Client: My target is a RelE/ParE family toxin from a type II toxin-antitoxin system of DPANN archaea. The site spans helices, strands and nearby loops, and my binder is an antibody Fv.

Target sequence: MMWRLDGLNRMVKYEVLVTKEFEEKYYLLPKEIKGRVDKILEKLESEPYVGKPLHYPFLREKRMDKFRIYYLIYDKYSTVYIVNLSGKKDQQKVINTIKSLLSLYREEIEKKFKV

Starting design: VH: QVQLPESGPRLVKPSETLSLTCSVSGESESSFRILWTWIRQHPGKGLEWIGNIRGSGNANYSPSLKTRLTISIDTSKNQFYLRLNSATAADTAVYYCARRPRPLVIEDLGEVEENVWGQGTTVTVSS VL: DIVMTQSPLSLPVTPGEPASISCRSSQSRPGQPGNLHLDWYLQKPGQSPQLLIYLASKRASGVPDRFSGSGSGTYFTLKISRVEAEDVGVYYCMQSNQFLPTFGQGTKVEIK

Here is the predicted structure of the unmutated complex.
């Protein structure tokens, strides 16, 4: 994994942002599962590329038990965008939906960083 | 309404541990976006961020204090804690705890987020 | 650390007139131009700080519309369009884009 340094010679941390859809699914999870998801999101702040690539190197999946967390990596903005959550049964359907929305997700991220 | 009273001894002897508790009430559901935060203000001075902790127990510390500082959380009691070892007179300050939401849900960036501070507690480090 | 520098440090004002406070950061966000997660707080005499502005320009709940924030990159401004007596206190900017939030030194606003 390639490390990026800030002006303090420290590994650059990524900001983790989420979609509303992810947040809504997250709050339906059992409390114990929420805690483990939290730790995964925290790991992605420093190790965004730890998840399995899904066709594109910037689209990743992180497995957690029977759940899959899907996220995009935007190195230009030092940002991880958590876009969805699914069980194993729905995995391919969710991946296909994410692929169809890539331009929309990018526009949302770019809007946040433009002022 | 969310409230965050700080508690703990108000007088600490030099070399002893400064220990504070923040008790959180009125929080309906913990969010992964919340940073449970400690901030202090020395007499006549500005605000200094000390550190924060997430519900997961992941803490971040001010570099100037990190070697002496521990922040912890007990979600079953709705409390988070500050421990500052080897106190000196330079640690005399008003200590605040705060609930600081992060604007992480991109569709919600224009929504009002509850940023709540405790009333503060003065801790004096003196012999 | 990102150092936040406020100007002015003391700001005597006349009620009904505008006021402006600036906040400059020692560095911008890594890897892109754009906003720090820049907040503005007001600490009124004898009170805890309260959030006025977040994300450089968004007003917190209950904050009057005479307060506005702007800026990007390394330079940010808080403006009060018409100062009122209850606006006295110390104003702080704070950056929170990185794991090490830092406050500016504060700007004391008082009625002259």
């Amino acid at each position: 994994m390639m490390w990026r340094l800030d002006g303090l010679n420290r590994m650059v941390k990524y900001e983790v942002l989420v979609t509303k859809e992810f947040e809504e699914k997250y709050y339906l999870l059992p409390k114990e599962i929420k805690g483990r998801v939290d730790k995964i999101l925290e790991k992605l702040e420093s190790e965004p590329y730890v998840g399995k690539p899904l066709h594109y190197p910037f689209l990743r999946e992180k497995r957690m038990d029977k759940f899959r967390i899907y996220y995009l990596i935007y190195d230009k903005y030092s940002t991880v965008y958590i876009v969805n959550l699914s069980g194993k049964k729905d995995q391919q359907k969710v991946i296909n939906t994410i692929k169809s929305l890539l331009s929309l997700y990018r526009e949302e991220i770019e809007k946040k960083f433009k002022v | 309404q969310v409230q965050l009273p700080e508690s703990g001894p108000r007088l600490v002897k030099p070399s002893e541990t400064l220990s504070l508790t923040c008790s959180v009430s009125g929080e309906s559901e913990s969010s992964f976006r919340i940073l449970w935060t400690w901030i202090r203000q020395h007499p006549g001075k500005g605000l200094e961020w000390i550190g924060n902790i997430r519900g997961s127990g992941n803490a971040n510390y001010s570099p100037s204090l990190k070697t002496r500082l521990t922040i912890s959380i007990d979600t079953s009691k709705n409390q988070f804690y500050l421990r500052l070892n080897s106190a000196t007179a330079a640690d005399t300050a008003v200590y605040y705890c705060a609930r600081r939401p992060r604007p992480l849900v991109i569709e919600d960036l224009g929504e009002v987020e509850e940023n709540v501070w405790g009333q503060g507690t003065t801790v004096t480090v003196s012999s | 650390d990102i150092v936040m520098t406020q100007s002015p440090l003391s700001l005597p004002v006349t009620p009904g007139e505008p006021a402006s406070i600036s906040c400059r950061s020692s560095q911008s966000r890594p890897g892109q131009p754009g906003n720090l997660h820049l907040d503005w707080y007001l600490q009124k005499p004898g009170q805890s700080p309260q959030l006025l502005i977040y994300l450089a320009s968004k007003r917190a709940s209950g904050v009057p519309d005479r307060f506005s924030g702007s800026g990007s990159g390394t330079y940010f401004t808080l403006k009060i369009s018409r100062v009122e007596a209850e606006d006295v206190g110390v104003y702080y900017c704070m950056q929170s884009n990185q794991f090490l939030p830092t406050f500016g030194q504060g700007t004391k606003v008082e009625i002259k």

Consultant: Numbering runs sequentially along each chain, without an antibody scheme. All structures and binding effects here are computed, not measured.

Client: What about heavy-chain S30N, S56N and N58S together?

Consultant: In CDR-H2, Ser56 and Asn58 hydrogen-bond to target Glu42, while Ser30 in CDR-H1 has no steady contact. The mutant ranks worse than the start. Both bonds survive, but heavy-chain Arg54 stops packing against Glu42, which may explain the loss.

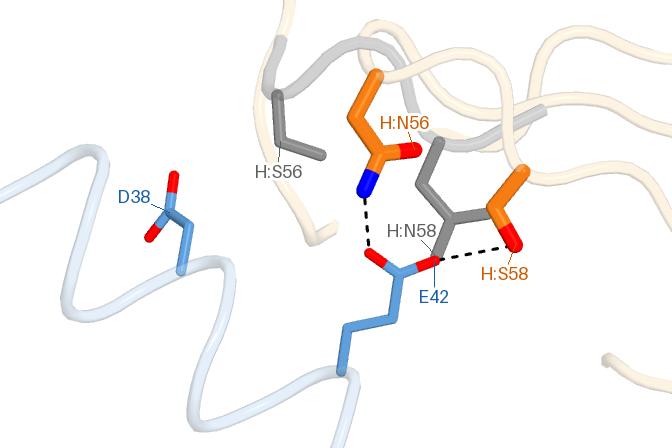
Heavy-chain S56N and N58S beside target Asp38 and Glu42, with old side chains gray, new ones orange and target residues blue. Dashes in these pictures mark polar contacts in a single prediction; the discussion ignores those that don't recur across predictions.

Client: And light-chain P33Y?

Consultant: Pro33 in CDR-L1 grazes target Phe113. Predicted binding is improved, making this the best design so far. Tyrosine only brushes target Lys13, but light-chain Asn35 now packs against Phe113 and light-chain Gln98 hydrogen-bonds to target Glu45. Replacing the rigid proline may let the loops settle differently.

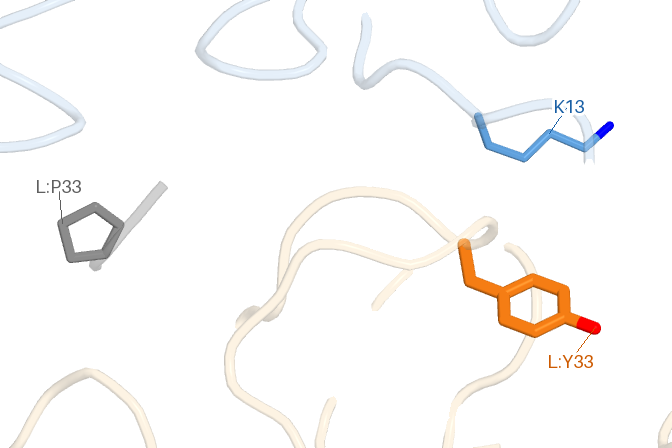
Light-chain P33Y near target Lys13, with the old binder overlaid on the new pose.

Client: Building on that, light-chain Q98R?

Consultant: Gln98 in CDR-L3 makes that new bond to target Glu45. The mutation is computed to be unfavorable. Arginine lies against target Glu15 instead, the pose shifts, and heavy-chain Glu107 leaves target Thr19 and Lys20. The long side chain may fit poorly here.

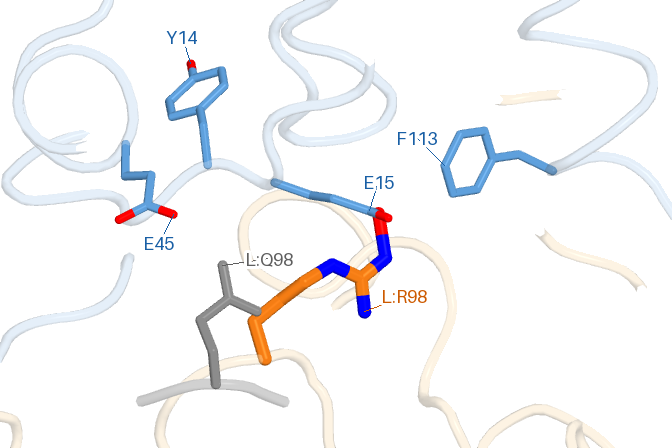
Light-chain Q98R with target Tyr14, Glu15, Glu45 and Phe113.

Client: Heavy-chain I106L and L109E with light-chain G34R?

Consultant: In CDR-H3, Ile106 makes a backbone hydrogen bond with target Val18 and packs against target Tyr81, Glu108, Ile109 and Lys112. Leu109 also rests on Lys112, and Gly34 in CDR-L1 skims target Lys13. This combination ranks worse. Leu106 keeps the packing but loses the backbone bond, Glu109 finds no partner, and Arg34 grazes target Tyr77 and Phe113. Their separate effects are unclear.

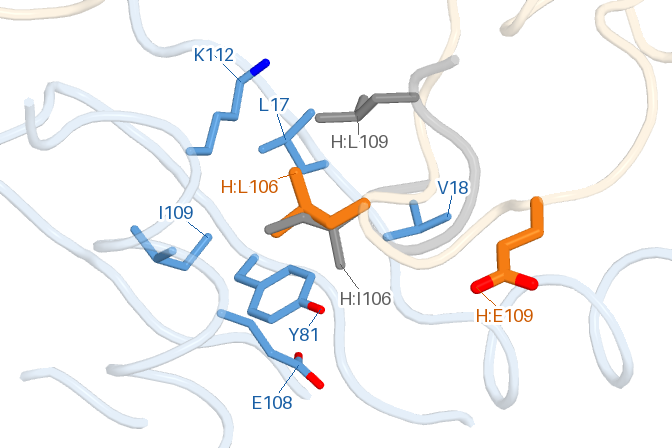
Heavy-chain I106L and L109E with target Leu17, Val18, Tyr81, Glu108, Ile109 and Lys112.

Client: How do heavy-chain F32V, V105S and L109M fare together?

Consultant: Phe32 in CDR-H1 sits among target Val16, Asp38, Leu41, Glu42 and Glu45. Val105 in CDR-H3 covers target Val18, Lys20 and Glu23, and Leu109 meets target Lys112. Predicted binding is sharply reduced. Val32 reaches only Asp38, the other two make glancing contacts, and the pose moves. Lost nonpolar packing is the likely cause.

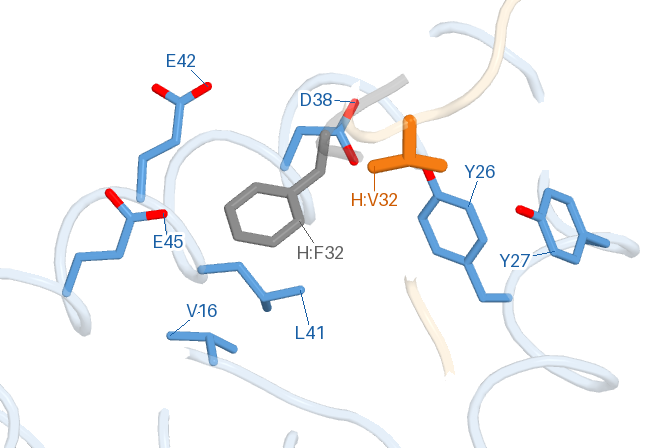
Heavy-chain F32V with target Val16, Tyr26, Tyr27, Asp38, Leu41, Glu42 and Glu45.

Client: Heavy-chain L109A alone?

Consultant: Leucine's one partner is target Lys112. Predicted binding is essentially unchanged. Alanine loses the contact, suggesting that it contributes little.

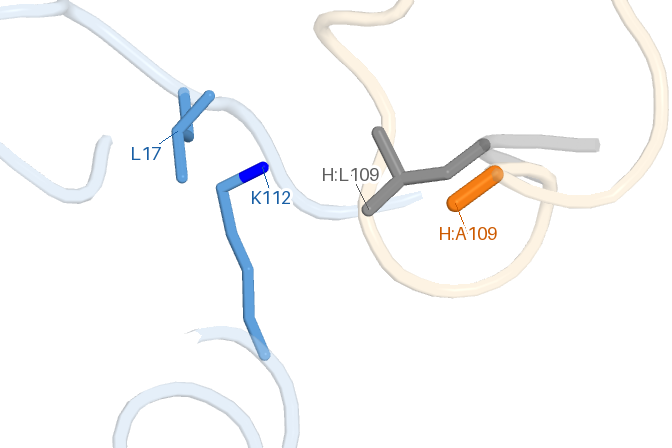
Heavy-chain L109A near target Leu17 and Lys112.

Client: And heavy-chain S31Q?

Consultant: Ser31 in CDR-H1 lightly touches target Asp38. The mutant ranks about the same. Glutamine packs against target Tyr27 and hydrogen-bonds to it, perhaps gaining little over bonding to water.

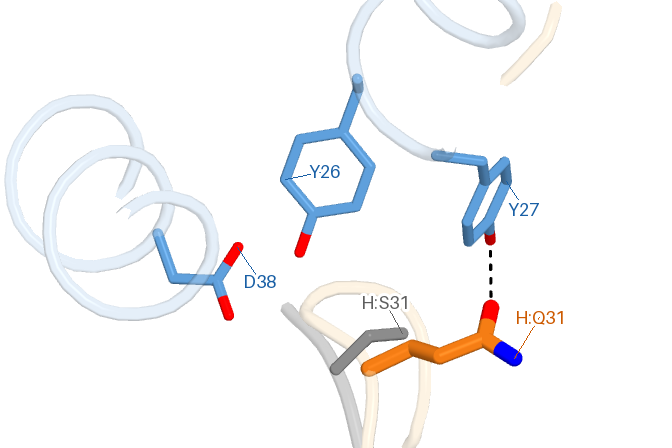
Heavy-chain S31Q with target Tyr26, Tyr27 and Asp38.

Client: What does heavy-chain N58R do?

Consultant: Asn58 hydrogen-bonds to target Glu42. Arginine is computed to be unfavorable. It packs against Glu42 and bonds to its backbone without forming a salt bridge, while heavy-chain Glu107 leaves target Thr19 and Lys20. Asparagine may simply fit this spot better.

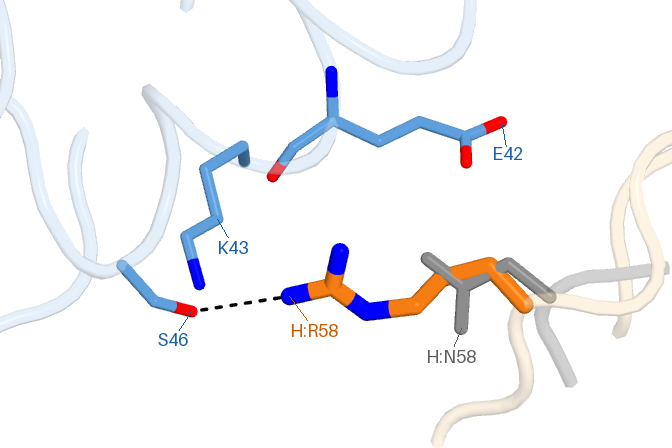
Heavy-chain N58R with target Glu42, Lys43 and Ser46.

Client: Heavy-chain L109W?

Consultant: This replaces the leucine on target Lys112 with a large ring. The ranking holds about level. Tryptophan keeps that contact, while heavy-chain Ile106 trades its backbone bond to target Val18 for packing on target Leu17. Size seems to matter little here.

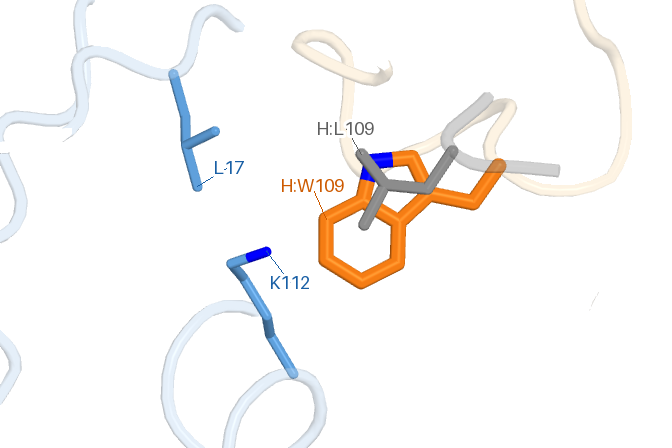
Heavy-chain L109W near target Leu17 and Lys112.

Client: How about heavy-chain D108A?

Consultant: Asp108 in CDR-H3 forms a salt bridge with target Lys20 but sits near the acidic target Glu23. Predicted binding stays about the same. Alanine loses both attraction and repulsion, which may cancel.

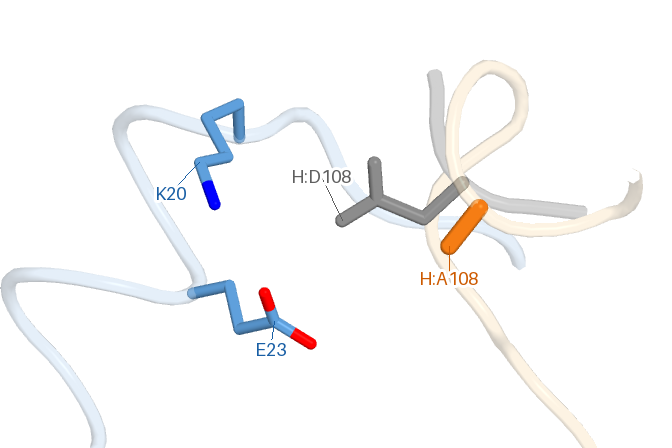
Heavy-chain D108A with target Lys20 and Glu23.

Client: Heavy-chain R54S, R102K and L104I together?

Consultant: Arg54 in CDR-H2 packs against target Glu42 and forms a salt bridge with target Glu45. In CDR-H3, Arg102 skims target Val16 and Glu45, and Leu104 has packing and a backbone bond with target Val18. The mutant ranks far worse. Ile104 keeps that bond and Ser54 hydrogen-bonds to Glu42, but Lys102 has no steady contact. The salt bridge and light-chain Gln98's bond both vanish, so leaving Glu45 unpaired is a plausible cause.

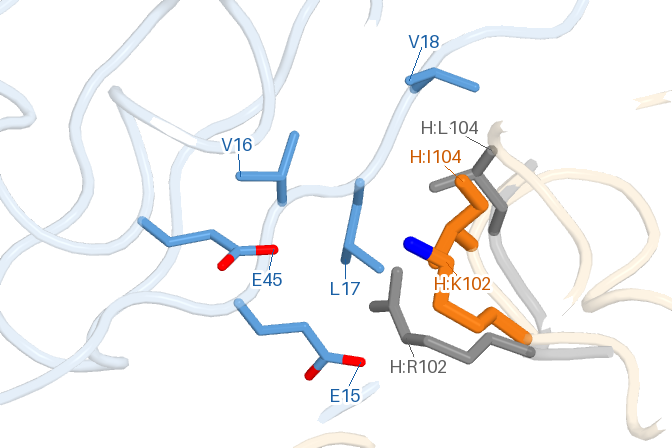
Heavy-chain L104I and R102K with target Glu15, Val16, Leu17, Val18 and Glu45.

Client: And heavy-chain R54H by itself?

Consultant: This changes only the arginine spanning target Glu42 and Glu45. Predicted binding is greatly reduced. Histidine packs against Glu42 and hydrogen-bonds to it, but the salt bridge disappears, the pose shifts and heavy-chain Ser56 loses its bond to Glu42. Shorter and mostly neutral, histidine probably cannot supply the reach and charge needed.

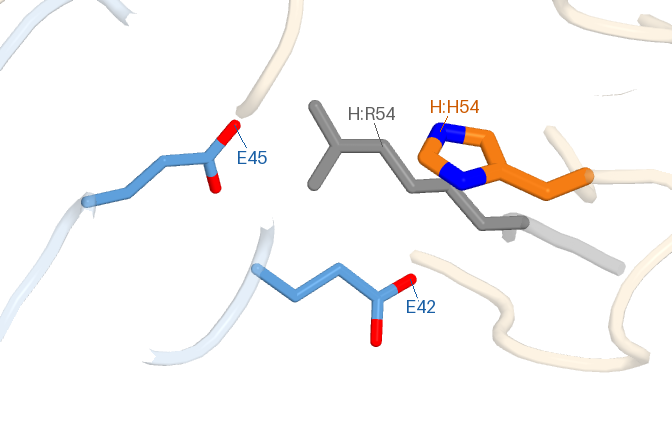
Heavy-chain R54H with target Glu42 and Glu45.

Client: Heavy-chain V105I and E107D with light-chain Q98P?

Consultant: Val105 covers target Val18, Lys20 and Glu23. Glu107 in CDR-H3 contacts target Thr19 and Lys20 but lies near target Glu108, and Gln98 bonds to target Glu45. The trio ranks better and becomes the best design so far. Ile105 keeps the same partners, Asp107 only brushes target Lys111, and Pro98 grazes Glu45. Fuller packing and less repulsion from Glu108 could outweigh the lost hydrogen bonds, including heavy-chain Ile106's to Val18, though no single mutation can be credited.

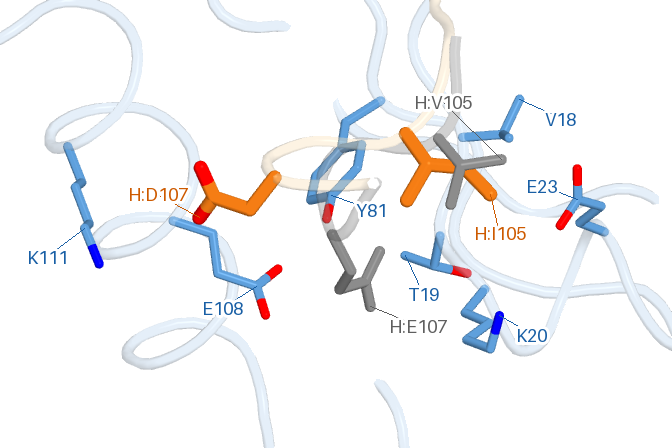
Heavy-chain V105I and E107D with target Val18, Thr19, Lys20, Glu23, Tyr81, Glu108 and Lys111.

Client: On that design, heavy-chain I106L and V112I with light-chain P30L?

Consultant: Ile106 now nestles among target Leu17, Tyr81, Glu108, Ile109 and Lys112. Val112 in CDR-H3 has no steady contact, and Pro30 in CDR-L1 skims target Ser78. The set is computed to be unfavorable. Leu106 keeps the same partners and the other two have none, while heavy-chain Leu104 stops packing against target Val18. Isoleucine's branching may suit the pocket better, but that mutation is never isolated.

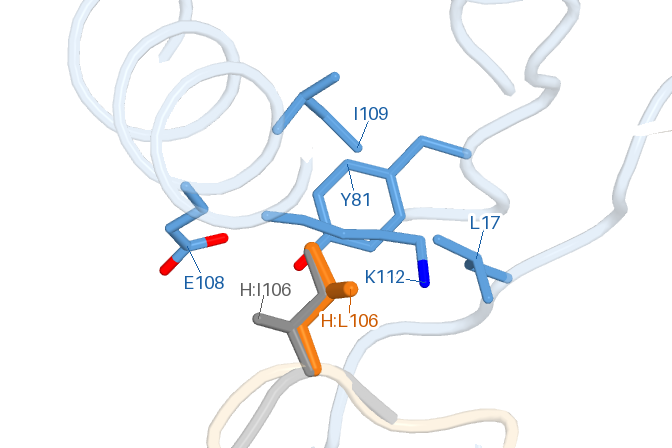
Heavy-chain I106L with target Leu17, Tyr81, Glu108, Ile109 and Lys112.

Client: Light-chain G34R alone?

Consultant: Gly34 lightly touches target Lys13. Predicted binding is reduced. Arginine finds no steady partner, and elsewhere heavy-chain Arg102 gains a salt bridge to target Glu15 while heavy-chain Glu29 loses one to target Lys34. The contacts give no clear explanation, though the loop may need glycine's flexibility.

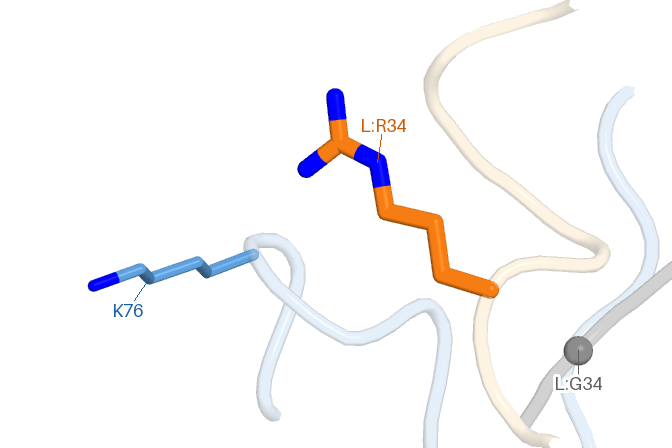
Light-chain G34R near target Lys76, with the old binder overlaid on the new pose.

Client: Heavy-chain E111N?

Consultant: Glu111 in CDR-H3 makes no steady target contact. The mutation is computed to be roughly neutral. Asparagine makes none either, which probably explains the tolerance.

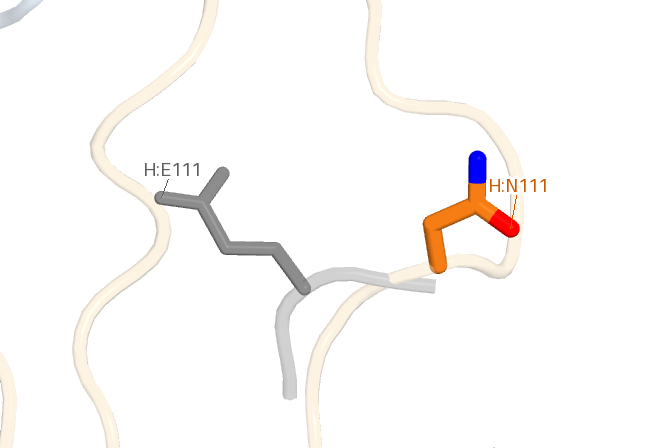
Heavy-chain E111N, with no target residue close enough to draw.

Client: Heavy-chain E29S with light-chain G31H and Q32S?

Consultant: Glu29 in CDR-H1 forms the salt bridge with target Lys34. In CDR-L1, Gly31 and Gln32 skim the target loop residues between Asp6 and Lys13. This mutant ranks much worse. His31 still only grazes the target and Ser32 hydrogen-bonds to Asp6, but the salt bridge is gone. Heavy-chain Phe32 also exchanges contacts with target Val16, Asp38 and Glu42 for one with target Tyr26, so a loosened CDR-H1 may be responsible.

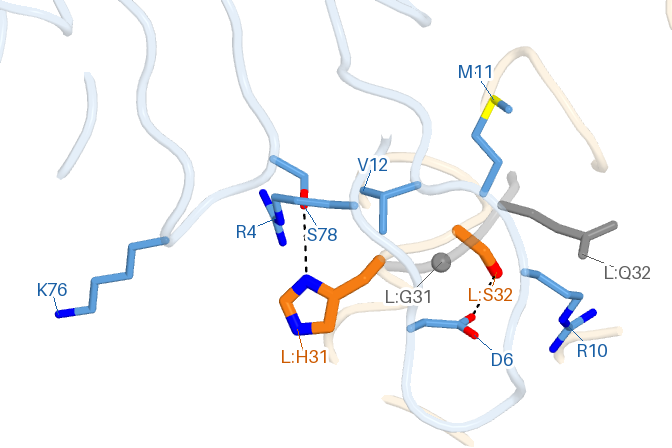
Light-chain Q32S and G31H with target Arg4, Asp6, Arg10, Met11, Val12, Lys76 and Ser78.

Client: Which design is best overall?

Consultant: The one carrying light-chain P33Y and Q98P with heavy-chain V105I and E107D. It ranks better than the start, and its interface is predicted with confidence.

Final design: VH: QVQLPESGPRLVKPSETLSLTCSVSGESESSFRILWTWIRQHPGKGLEWIGNIRGSGNANYSPSLKTRLTISIDTSKNQFYLRLNSATAADTAVYYCARRPRPLIIDDLGEVEENVWGQGTTVTVSS VL: DIVMTQSPLSLPVTPGEPASISCRSSQSRPGQYGNLHLDWYLQKPGQSPQLLIYLASKRASGVPDRFSGSGSGTYFTLKISRVEAEDVGVYYCMQSNPFLPTFGQGTKVEIK

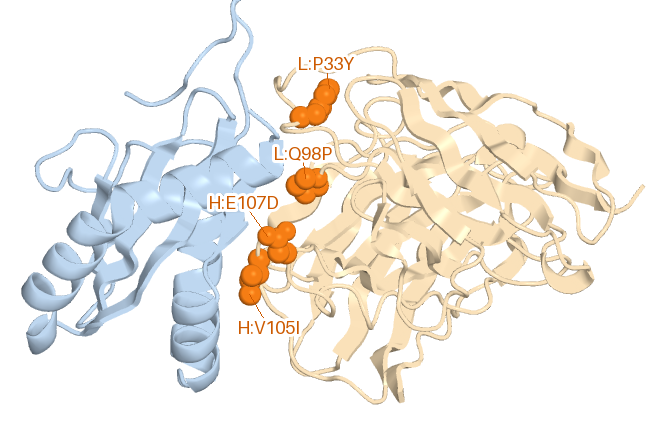
The final complex, with the target pale blue, the binder pale orange and the changed side chains as orange spheres.

Client: So what does this target want?

Consultant: The predictions most clearly favor a long, positive side chain at heavy-chain 54, pairing with target Glu45, where heavy-chain Arg102 joins it. Heavy-chain Ser56 supplies a hydrogen bond to target Glu42, and asparagine is preferred at heavy-chain 58.

Combined mutations suggest keeping an aromatic ring at heavy-chain 32, against target Val16 and Leu41, and an acid at heavy-chain 29, facing target Lys34. They also favor nonpolar heavy-chain Leu104, Ile105 and Ile106 along target Leu17 and Val18, with the shorter Asp107 beside them. Light-chain Tyr33 seems to help indirectly, while light-chain Asn35 and His37 hydrogen-bond to target Glu15.

Heavy-chain 31, 108, 109 and 111 tolerate the single mutations tried. The predictions argue against shortening heavy-chain Arg54, shrinking the nonpolar contacts, or placing arginine at heavy-chain 58 or light-chain 34 or 98, even where an acidic target residue lies nearby.